Designing a nanobody against the CUB domain of human seizure protein 6 homolog

An arginine on a strand of the target, the CUB domain of human seizure protein 6 homolog, was the most distinctive residue of the site, with a positive charge at the end of a long aliphatic stem. Nearby lay a valine, a loop rich in proline and glycine, and the start of the chain.

Target sequence: CGGVIRNATTGRIVSPGFPGNYSNNLTCHWLLEAPEGQRLHLHFEKVSLAEDDDRLIIRNGDNVEAPPVYDSYEVEYLPIEGLLSSGKHFFVELSTDSSGAAAGMALRYEAF

Starting nanobody: EVQLVESGGGLVQAGGSLRLSCVASGITIEYLQLAWYRQPPGNERDWVATIDSVGTYYADSVKGRFTVSRDNAKNTLYLQMNSLEPEDTATYYCWDATTDIWGQGTLVTVSS

A model of the two together, with the target as the first chain:
Amino acid sequence: CGGVIRNATTGRIVSPGFPGNYSNNLTCHWLLEAPEGQRLHLHFEKVSLAEDDDRLIIRNGDNVEAPPVYDSYEVEYLPIEGLLSSGKHFFVELSTDSSGAAAGMALRYEAF
Amino acid sequence: EVQLVESGGGLVQAGGSLRLSCVASGITIEYLQLAWYRQPPGNERDWVATIDSVGTYYADSVKGRFTVSRDNAKNTLYLQMNSLEPEDTATYYCWDATTDIWGQGTLVTVSS
């Protein structure tokens, strides 16, 4: 699951099945790319993950090695004001790999 | 403006098949995260199937019976429904995650 969204002016990405429960054993990657000369504002509309094994990571960059700005394993709360990218990219990762499921996630983005 | 228009619903006997269509205008659906939902009479809207640039995903209740696909040349999302059961009776909606826009729905009635 996932994909590349170019010219990401405004929109949403959601886990498969949102607002219902997601499947186990998913690995999703989204690359969000703002229009030339712009940055992204990412809002947390909903994050509901089964504990322990399911993880949402949002990285400030265009690949899996970019520095994370949100990691569901390390951050106990959702930033109310959302996240701002430093450049034109966010890289979003959702992984699920065990029993248990929840509503997943919905993220809303806008370029600025 | 972006519009989604569903068609293909109707009355079908249990065990039968239908194919639903969702024609998009104002947006090119290639690579987008698109989904089918359904609302049974008197109930909440339930997720049915999702297609994105990586693959297809299904609710457990429809796995093996329903297939989601798209035709990029026609800018159309499809839901092939086989082995229909009375419990599949619902209004079926297509949805685009990027714009968060819903179609107006098409009614499917499965009689015994």

Every structure here was computed, and every verdict on binding came from assessing those models, with nothing measured. Numbering runs sequentially along each chain, without an antibody scheme.

At the start, binder D100 in CDR3 formed salt bridges with target R12 and R108, while binder W95 (CDR3) and Q33 (CDR1) rested against target V14. The binder's CDR2 gathered around target C1 and G2, and its framework residues Y37 and W47 covered the target loop from P16 to P19. Each round edited the incumbent, the best binder so far.

Round 1. Changing D to E at position 52 and S to G at position 53 was computed to be unfavorable. Both original CDR2 residues had hydrogen-bonded to the backbone of target G2, and the variant could not be placed reliably. A longer acid or the loss of a hydroxyl might have spoiled that fit, but the effects were not separated.

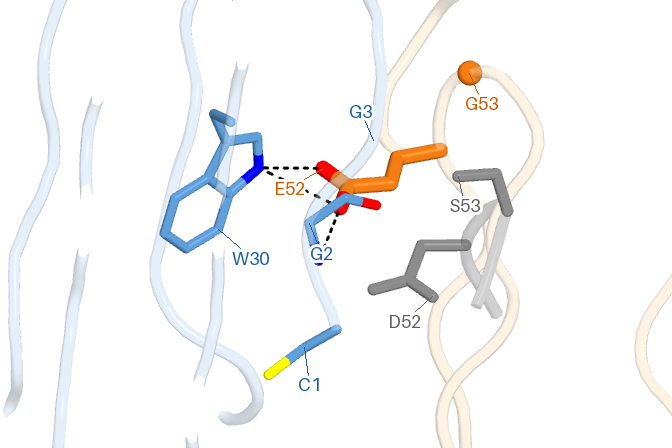
D to E at position 52 and S to G at position 53 near target C1, G2 and G3, with old side chains gray, new ones orange and target residues blue. Throughout, dashed lines are the polar contacts of just the one model drawn; the text counts only contacts that most of the models share.

Round 2. With W to Y at position 95, predicted affinity stayed about level. The tryptophan had lain against target V14, whereas the tyrosine hydrogen-bonded to target R12. One interaction apparently compensated for the other, and the starting design remained the incumbent.

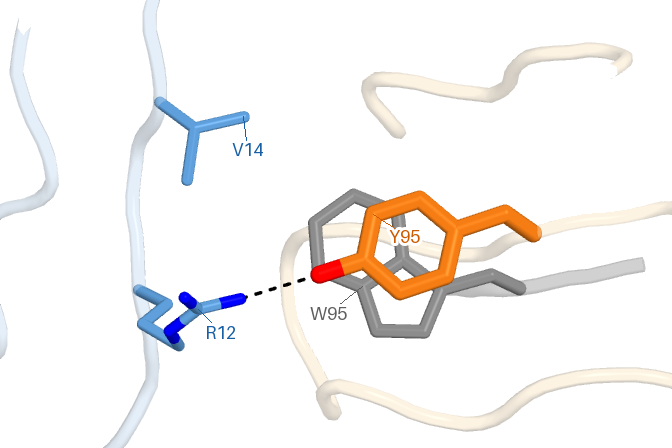
W to Y at position 95 beside target R12 and V14.

Round 3. The edits Q to F at position 33 and W to L at position 95 were predicted to diminish binding. Both old residues had touched target V14, and the glutamine had also hydrogen-bonded to its backbone, which a phenylalanine side chain cannot do. No dependable binding arrangement emerged, so the cause remained uncertain.

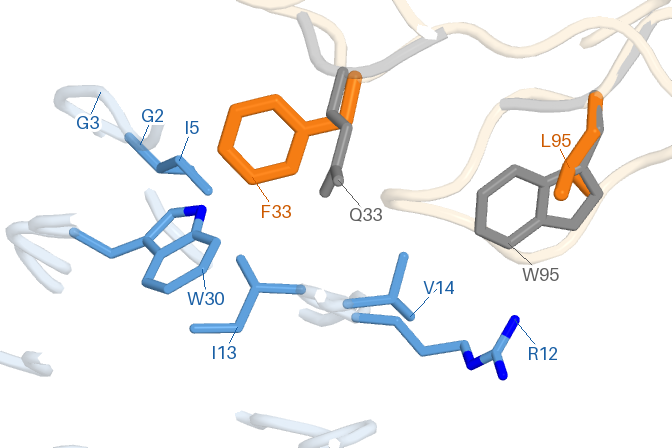
Q to F at position 33 and W to L at position 95, overlaid on the earlier pose near target R12, I13 and V14.

Round 4. Predicted affinity increased with W to E at position 95. Packing against target V14 gave way to a salt bridge with target R12, suggesting that a complementary charge was worth more here than aromatic bulk. The binder also shifted: its Q33 moved its hydrogen bond to the backbone of target S15, its W47 met target P19 and G20, and its Y37 left target F18. This variant became the incumbent.

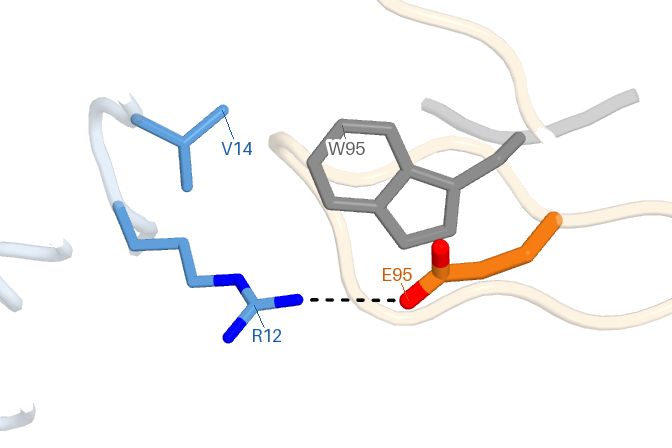
W to E at position 95 beside target R12 and V14.

Round 5. Combining S to D at position 53, V to I at position 54 and E to W at position 95 was computed to be unfavorable. The new aspartate contacted target G2 and G3, while the isoleucine lay against target C1 and G2, away from target P16 and L26. The salt bridge from binder position 95 vanished, and the shift of round 4 was reversed. Losing the glutamate was the likeliest cause, since round 4 had tested that exchange alone.

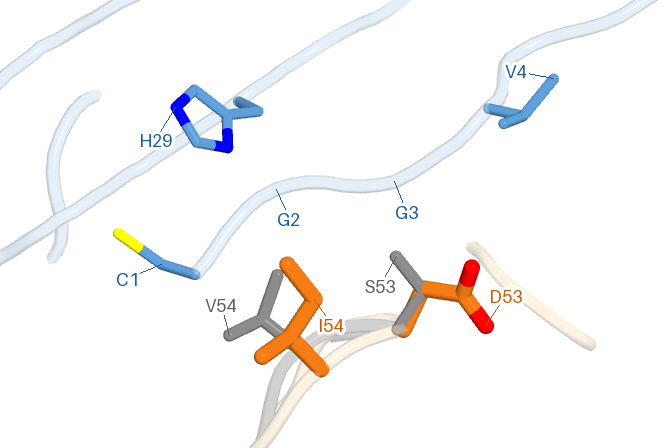
S to D at position 53 and V to I at position 54 near target C1, G2 and G3, with the old binder overlaid on the new pose.

Round 6. Together, S to D at position 53 and T to N at position 98 were predicted to boost binding. The serine had only grazed target C1, but the aspartate hydrogen-bonded to its backbone. The asparagine kept the threonine's backbone pairing with target R12 and added a side-chain hydrogen bond to the same backbone. Either edit could have helped by satisfying exposed peptide groups, and both were carried forward.

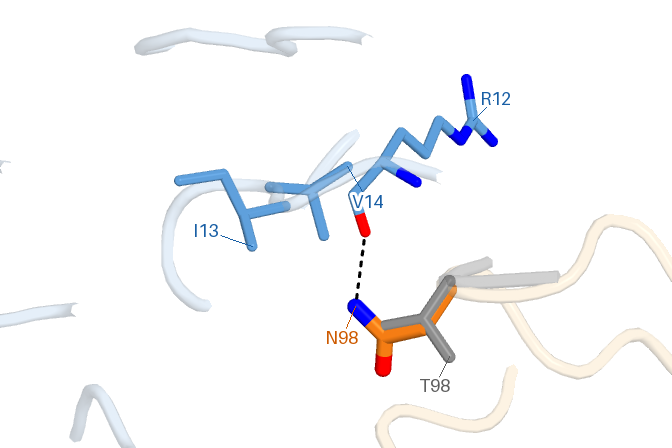
T to N at position 98 beside target R12, I13 and V14.

Round 7. Predicted affinity decreased sharply with Q to L at position 33, D to A at position 52 and E to W at position 95. The old side chains had, respectively, hydrogen-bonded to the backbone of target S15, done the same at target G17, and formed a salt bridge with target R12. The variant had no trustworthy pose, plausibly because so much polar anchoring was removed at once.

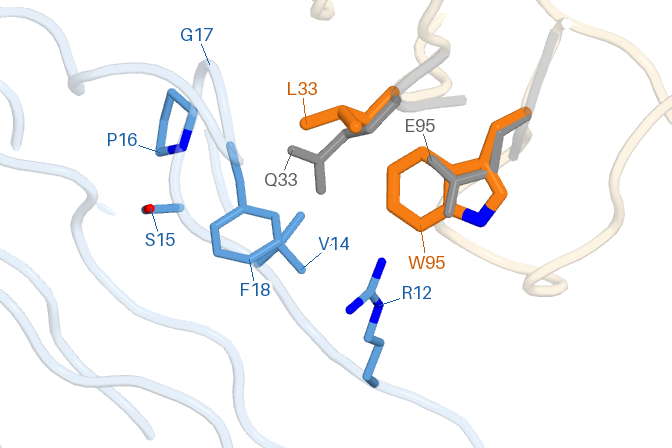
Q to L at position 33 and E to W at position 95, overlaid on the earlier pose near target R12, V14 and S15.

Round 8. The edit I to L at position 29 was computed to be roughly neutral. Neither side chain at this CDR1 position made lasting contact with the target, so there was probably little to gain or lose. The incumbent kept its isoleucine.

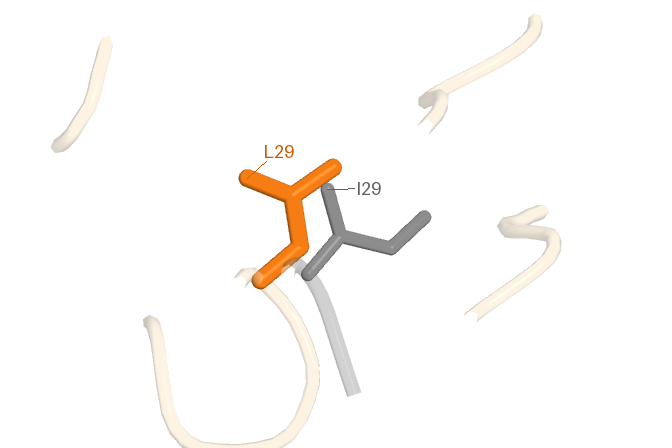
I to L at position 29, with no target residue near enough to draw.

Round 9. Changing Y to L at position 57, E to D at position 95 and N to S at position 98 was predicted to diminish binding greatly. The CDR2 tyrosine had covered target P16 and G17 and hydrogen-bonded to target S23, while the glutamate and asparagine had held target R12. The shorter replacements may have fallen short of these partners, although the complex was too uncertain to show it.

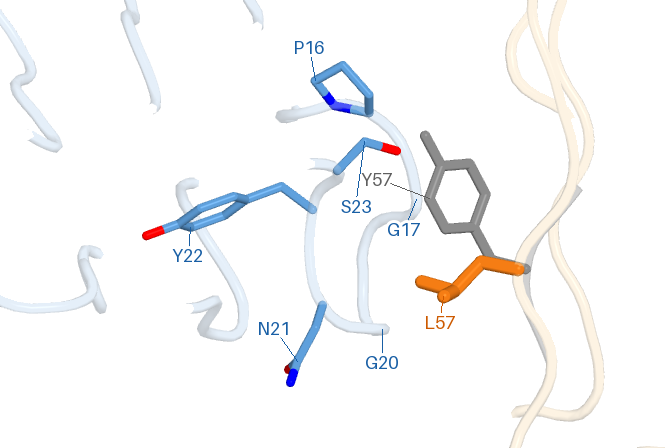
Y to L at position 57, overlaid on the earlier pose near target P16, G17 and S23.

Round 10. With T to G at position 50 and V to I at position 54, predicted affinity decreased. The CDR2 threonine had touched target G17 and hydrogen-bonded to the backbone of target F18, whereas glycine made no persistent contact. The isoleucine still met target C1 and P16 but missed target L26, and binder D52, D53 and Y57 also lost contacts. Removing the threonine may have loosened CDR2, though that edit was not tested alone.

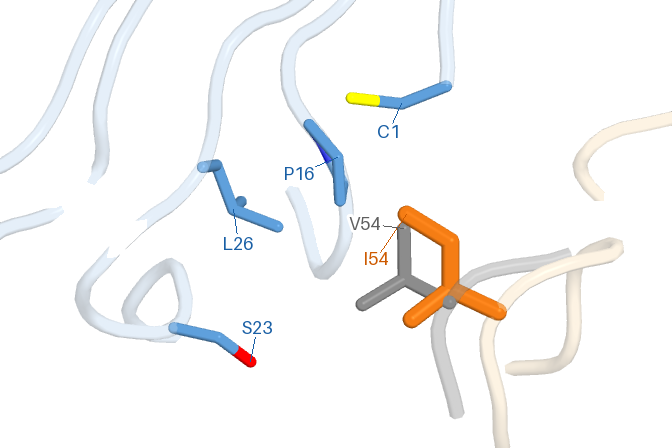
V to I at position 54 near target C1, P16 and L26.

Round 11. The combination of V to I at position 54, A to Y at position 97 and T to N at position 99 was computed to be favorable. The alanine had offered only a backbone hydrogen bond to target R12; the tyrosine paired backbones with that residue and lay across target R12, V14 and F18. The isoleucine touched target C1 and P16, and the new asparagine merely brushed the target. Nearby, binder N98 gained contacts with target I5 and Y109, and binder D100 hydrogen-bonded to target T10, while some CDR1 and framework contacts were lost. Burial of nonpolar surface by the tyrosine was a plausible contributor, and all three edits entered the incumbent.

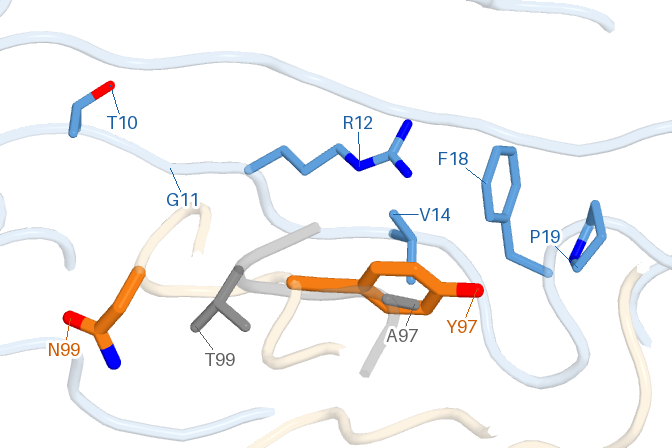
A to Y at position 97 and T to N at position 99 near target T10, R12, V14 and F18.

Round 12. Predicted affinity decreased steeply after D to S at position 53, I to V at position 54 and Y to A at position 97. The serine still hydrogen-bonded to the backbone of target G2 but no longer rested on target C1, and the valine lacked the contact with target P16. The alanine gave up the packing across target R12, V14 and F18, and the binder shifted. The smaller side chains seemed to preserve hydrogen bonds while covering too little surface.

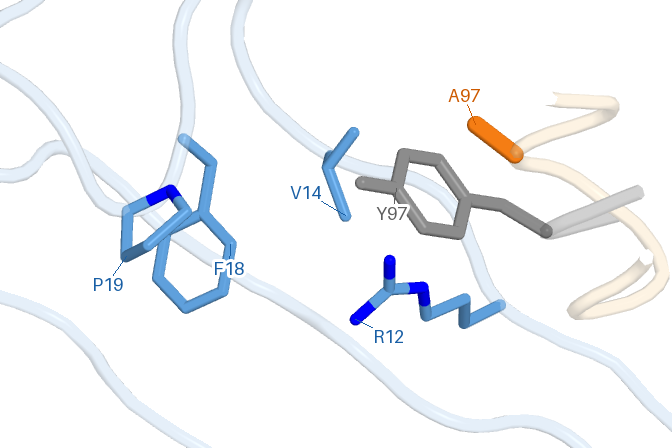
Y to A at position 97 near target R12, V14 and F18.

Round 13. On its own, N to Q at position 98 was computed to be strongly unfavorable. The asparagine had nestled against target I5, hydrogen-bonded to the backbone of target R12, and bonded through its own backbone to target Y109. Glutamine made only a backbone pairing with target R12, and neighboring binder Y97 lost its hold on that residue. Since both side chains end in an amide, the extra methylene probably overshot a tight fit.

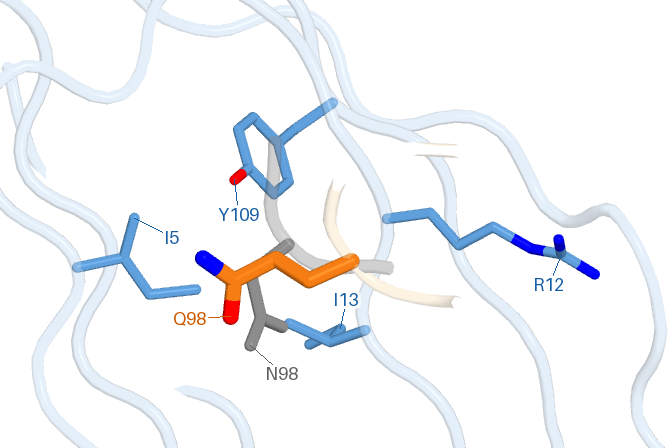
N to Q at position 98 near target I5, R12 and Y109.

Round 14. Tried on the newer incumbent, I to L at position 29 left predicted affinity essentially unchanged. Again neither residue engaged the target consistently, and the edit was not kept.

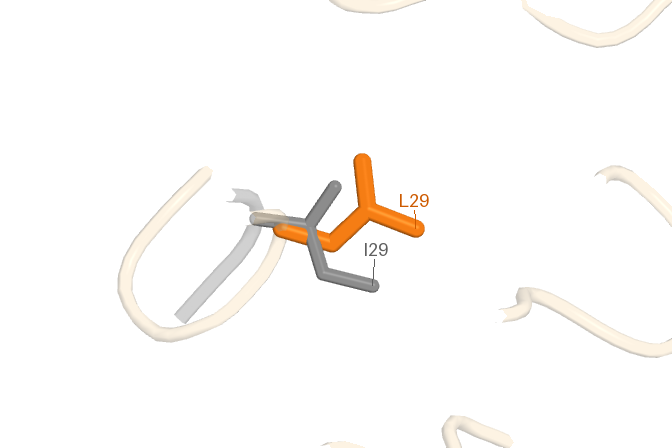
I to L at position 29, with no target residue within drawing distance.

Round 15. The edits D to P at position 53, N to Y at position 98 and D to S at position 100 were predicted to diminish binding severely. Binder D53 and N98 had hydrogen-bonded to the target backbone at G2 and R12, and binder D100 had held target T10 and G11 and formed a salt bridge with target R108. No credible pose was found, so lost charge, added bulk and proline's rigidity all remained possible causes.

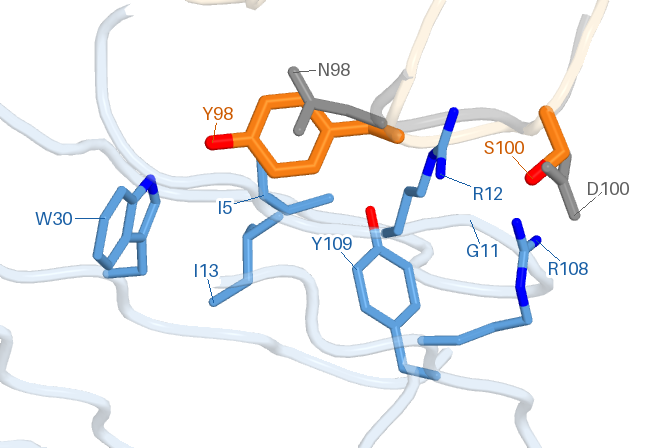
N to Y at position 98 and D to S at position 100, overlaid on the earlier pose near target I5, R12, R108 and Y109.

Round 16. Pairing L to I at position 32 with N to Y at position 98 was computed to be highly unfavorable. Binder position 32 had no stable target contact before or after. The tyrosine lost the asparagine's interactions and only skimmed target G11, R12 and Y109, while binder D100 let go of target T10. Read alongside round 13, this suggested that the ring was too large, though an indirect effect of the other edit was not excluded.

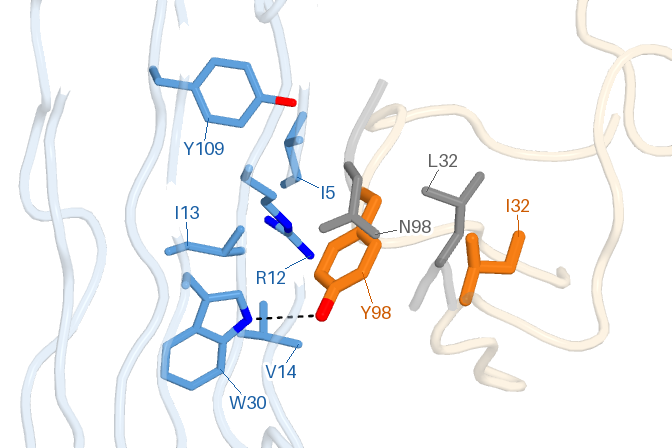
L to I at position 32 and N to Y at position 98, shown with target I5, R12, V14 and Y109.

Round 17. Predicted affinity held roughly steady with Y to I at position 97. Isoleucine preserved the backbone pairing with target R12 and the packing against target R12 and V14. It did not reach target F18, and binder T50 lost its hydrogen bond there. An aromatic ring therefore seemed dispensable, but the incumbent retained tyrosine.

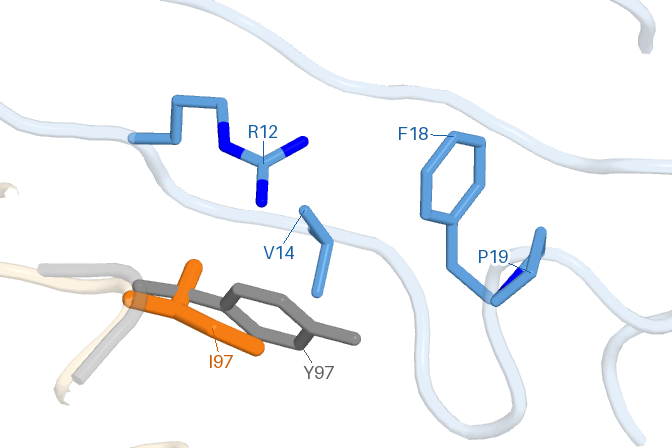
Y to I at position 97 near target R12, V14 and F18.

Round 18. The edit I to T at position 54 was predicted to make little difference to binding. Threonine, also beta-branched, kept the contacts with target C1 and P16 and added target L26. Gains elsewhere at target G17 and G20 may have offset the lost hydrogen bond between binder D100 and target T10. The incumbent stood.

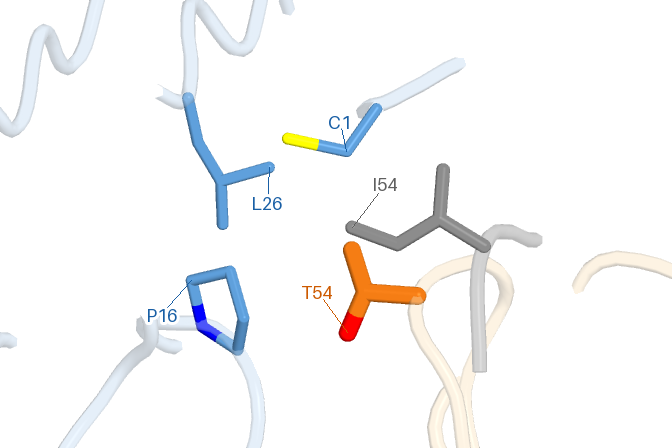
I to T at position 54 near target C1, P16 and L26.

The best design overall came from round 11. It carried S to D at position 53, V to I at position 54, W to E at position 95, A to Y at position 97, T to N at position 98 and T to N at position 99. Its predicted binding was far better than that of the start, although the modelled interface was only moderately confident.

Final nanobody: EVQLVESGGGLVQAGGSLRLSCVASGITIEYLQLAWYRQPPGNERDWVATIDDIGTYYADSVKGRFTVSRDNAKNTLYLQMNSLEPEDTATYYCEDYNNDIWGQGTLVTVSS

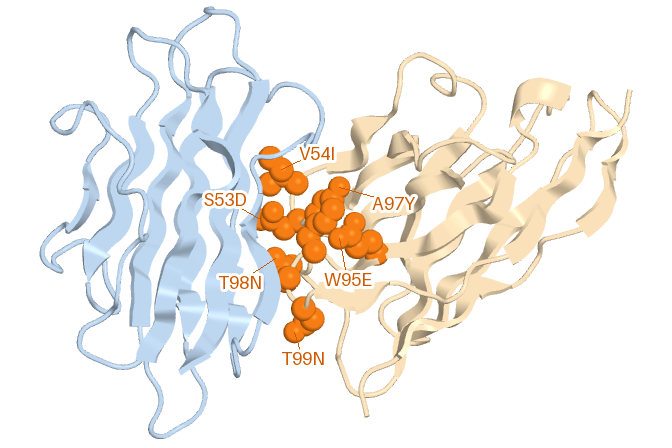
The whole final complex, with the target pale blue, the binder pale orange and side chains that differ from the start as orange spheres.

The predictions favored a CDR3 built around target R12. That meant glutamate at binder position 95 to pair with its charge, tyrosine or isoleucine at position 97 to cover target R12 and V14, and a compact asparagine at position 98 to bond to the target backbone beside target I5. Binder D100 supplied a salt bridge to target R108, though it was never edited alone.

Elsewhere, the favored design met exposed target backbone with polar side chains, namely binder Q33, T50 and D53, and covered target P16 with binder Y57 and a beta-branched residue at position 54, where isoleucine and threonine served about equally. Most of that evidence came from combined edits, while binder position 29 was indifferent to the one edit tried. The predictions disfavored side chains larger than asparagine at position 98, tryptophan in place of glutamate at position 95, and combinations that shortened contacting side chains or stripped away their polar groups.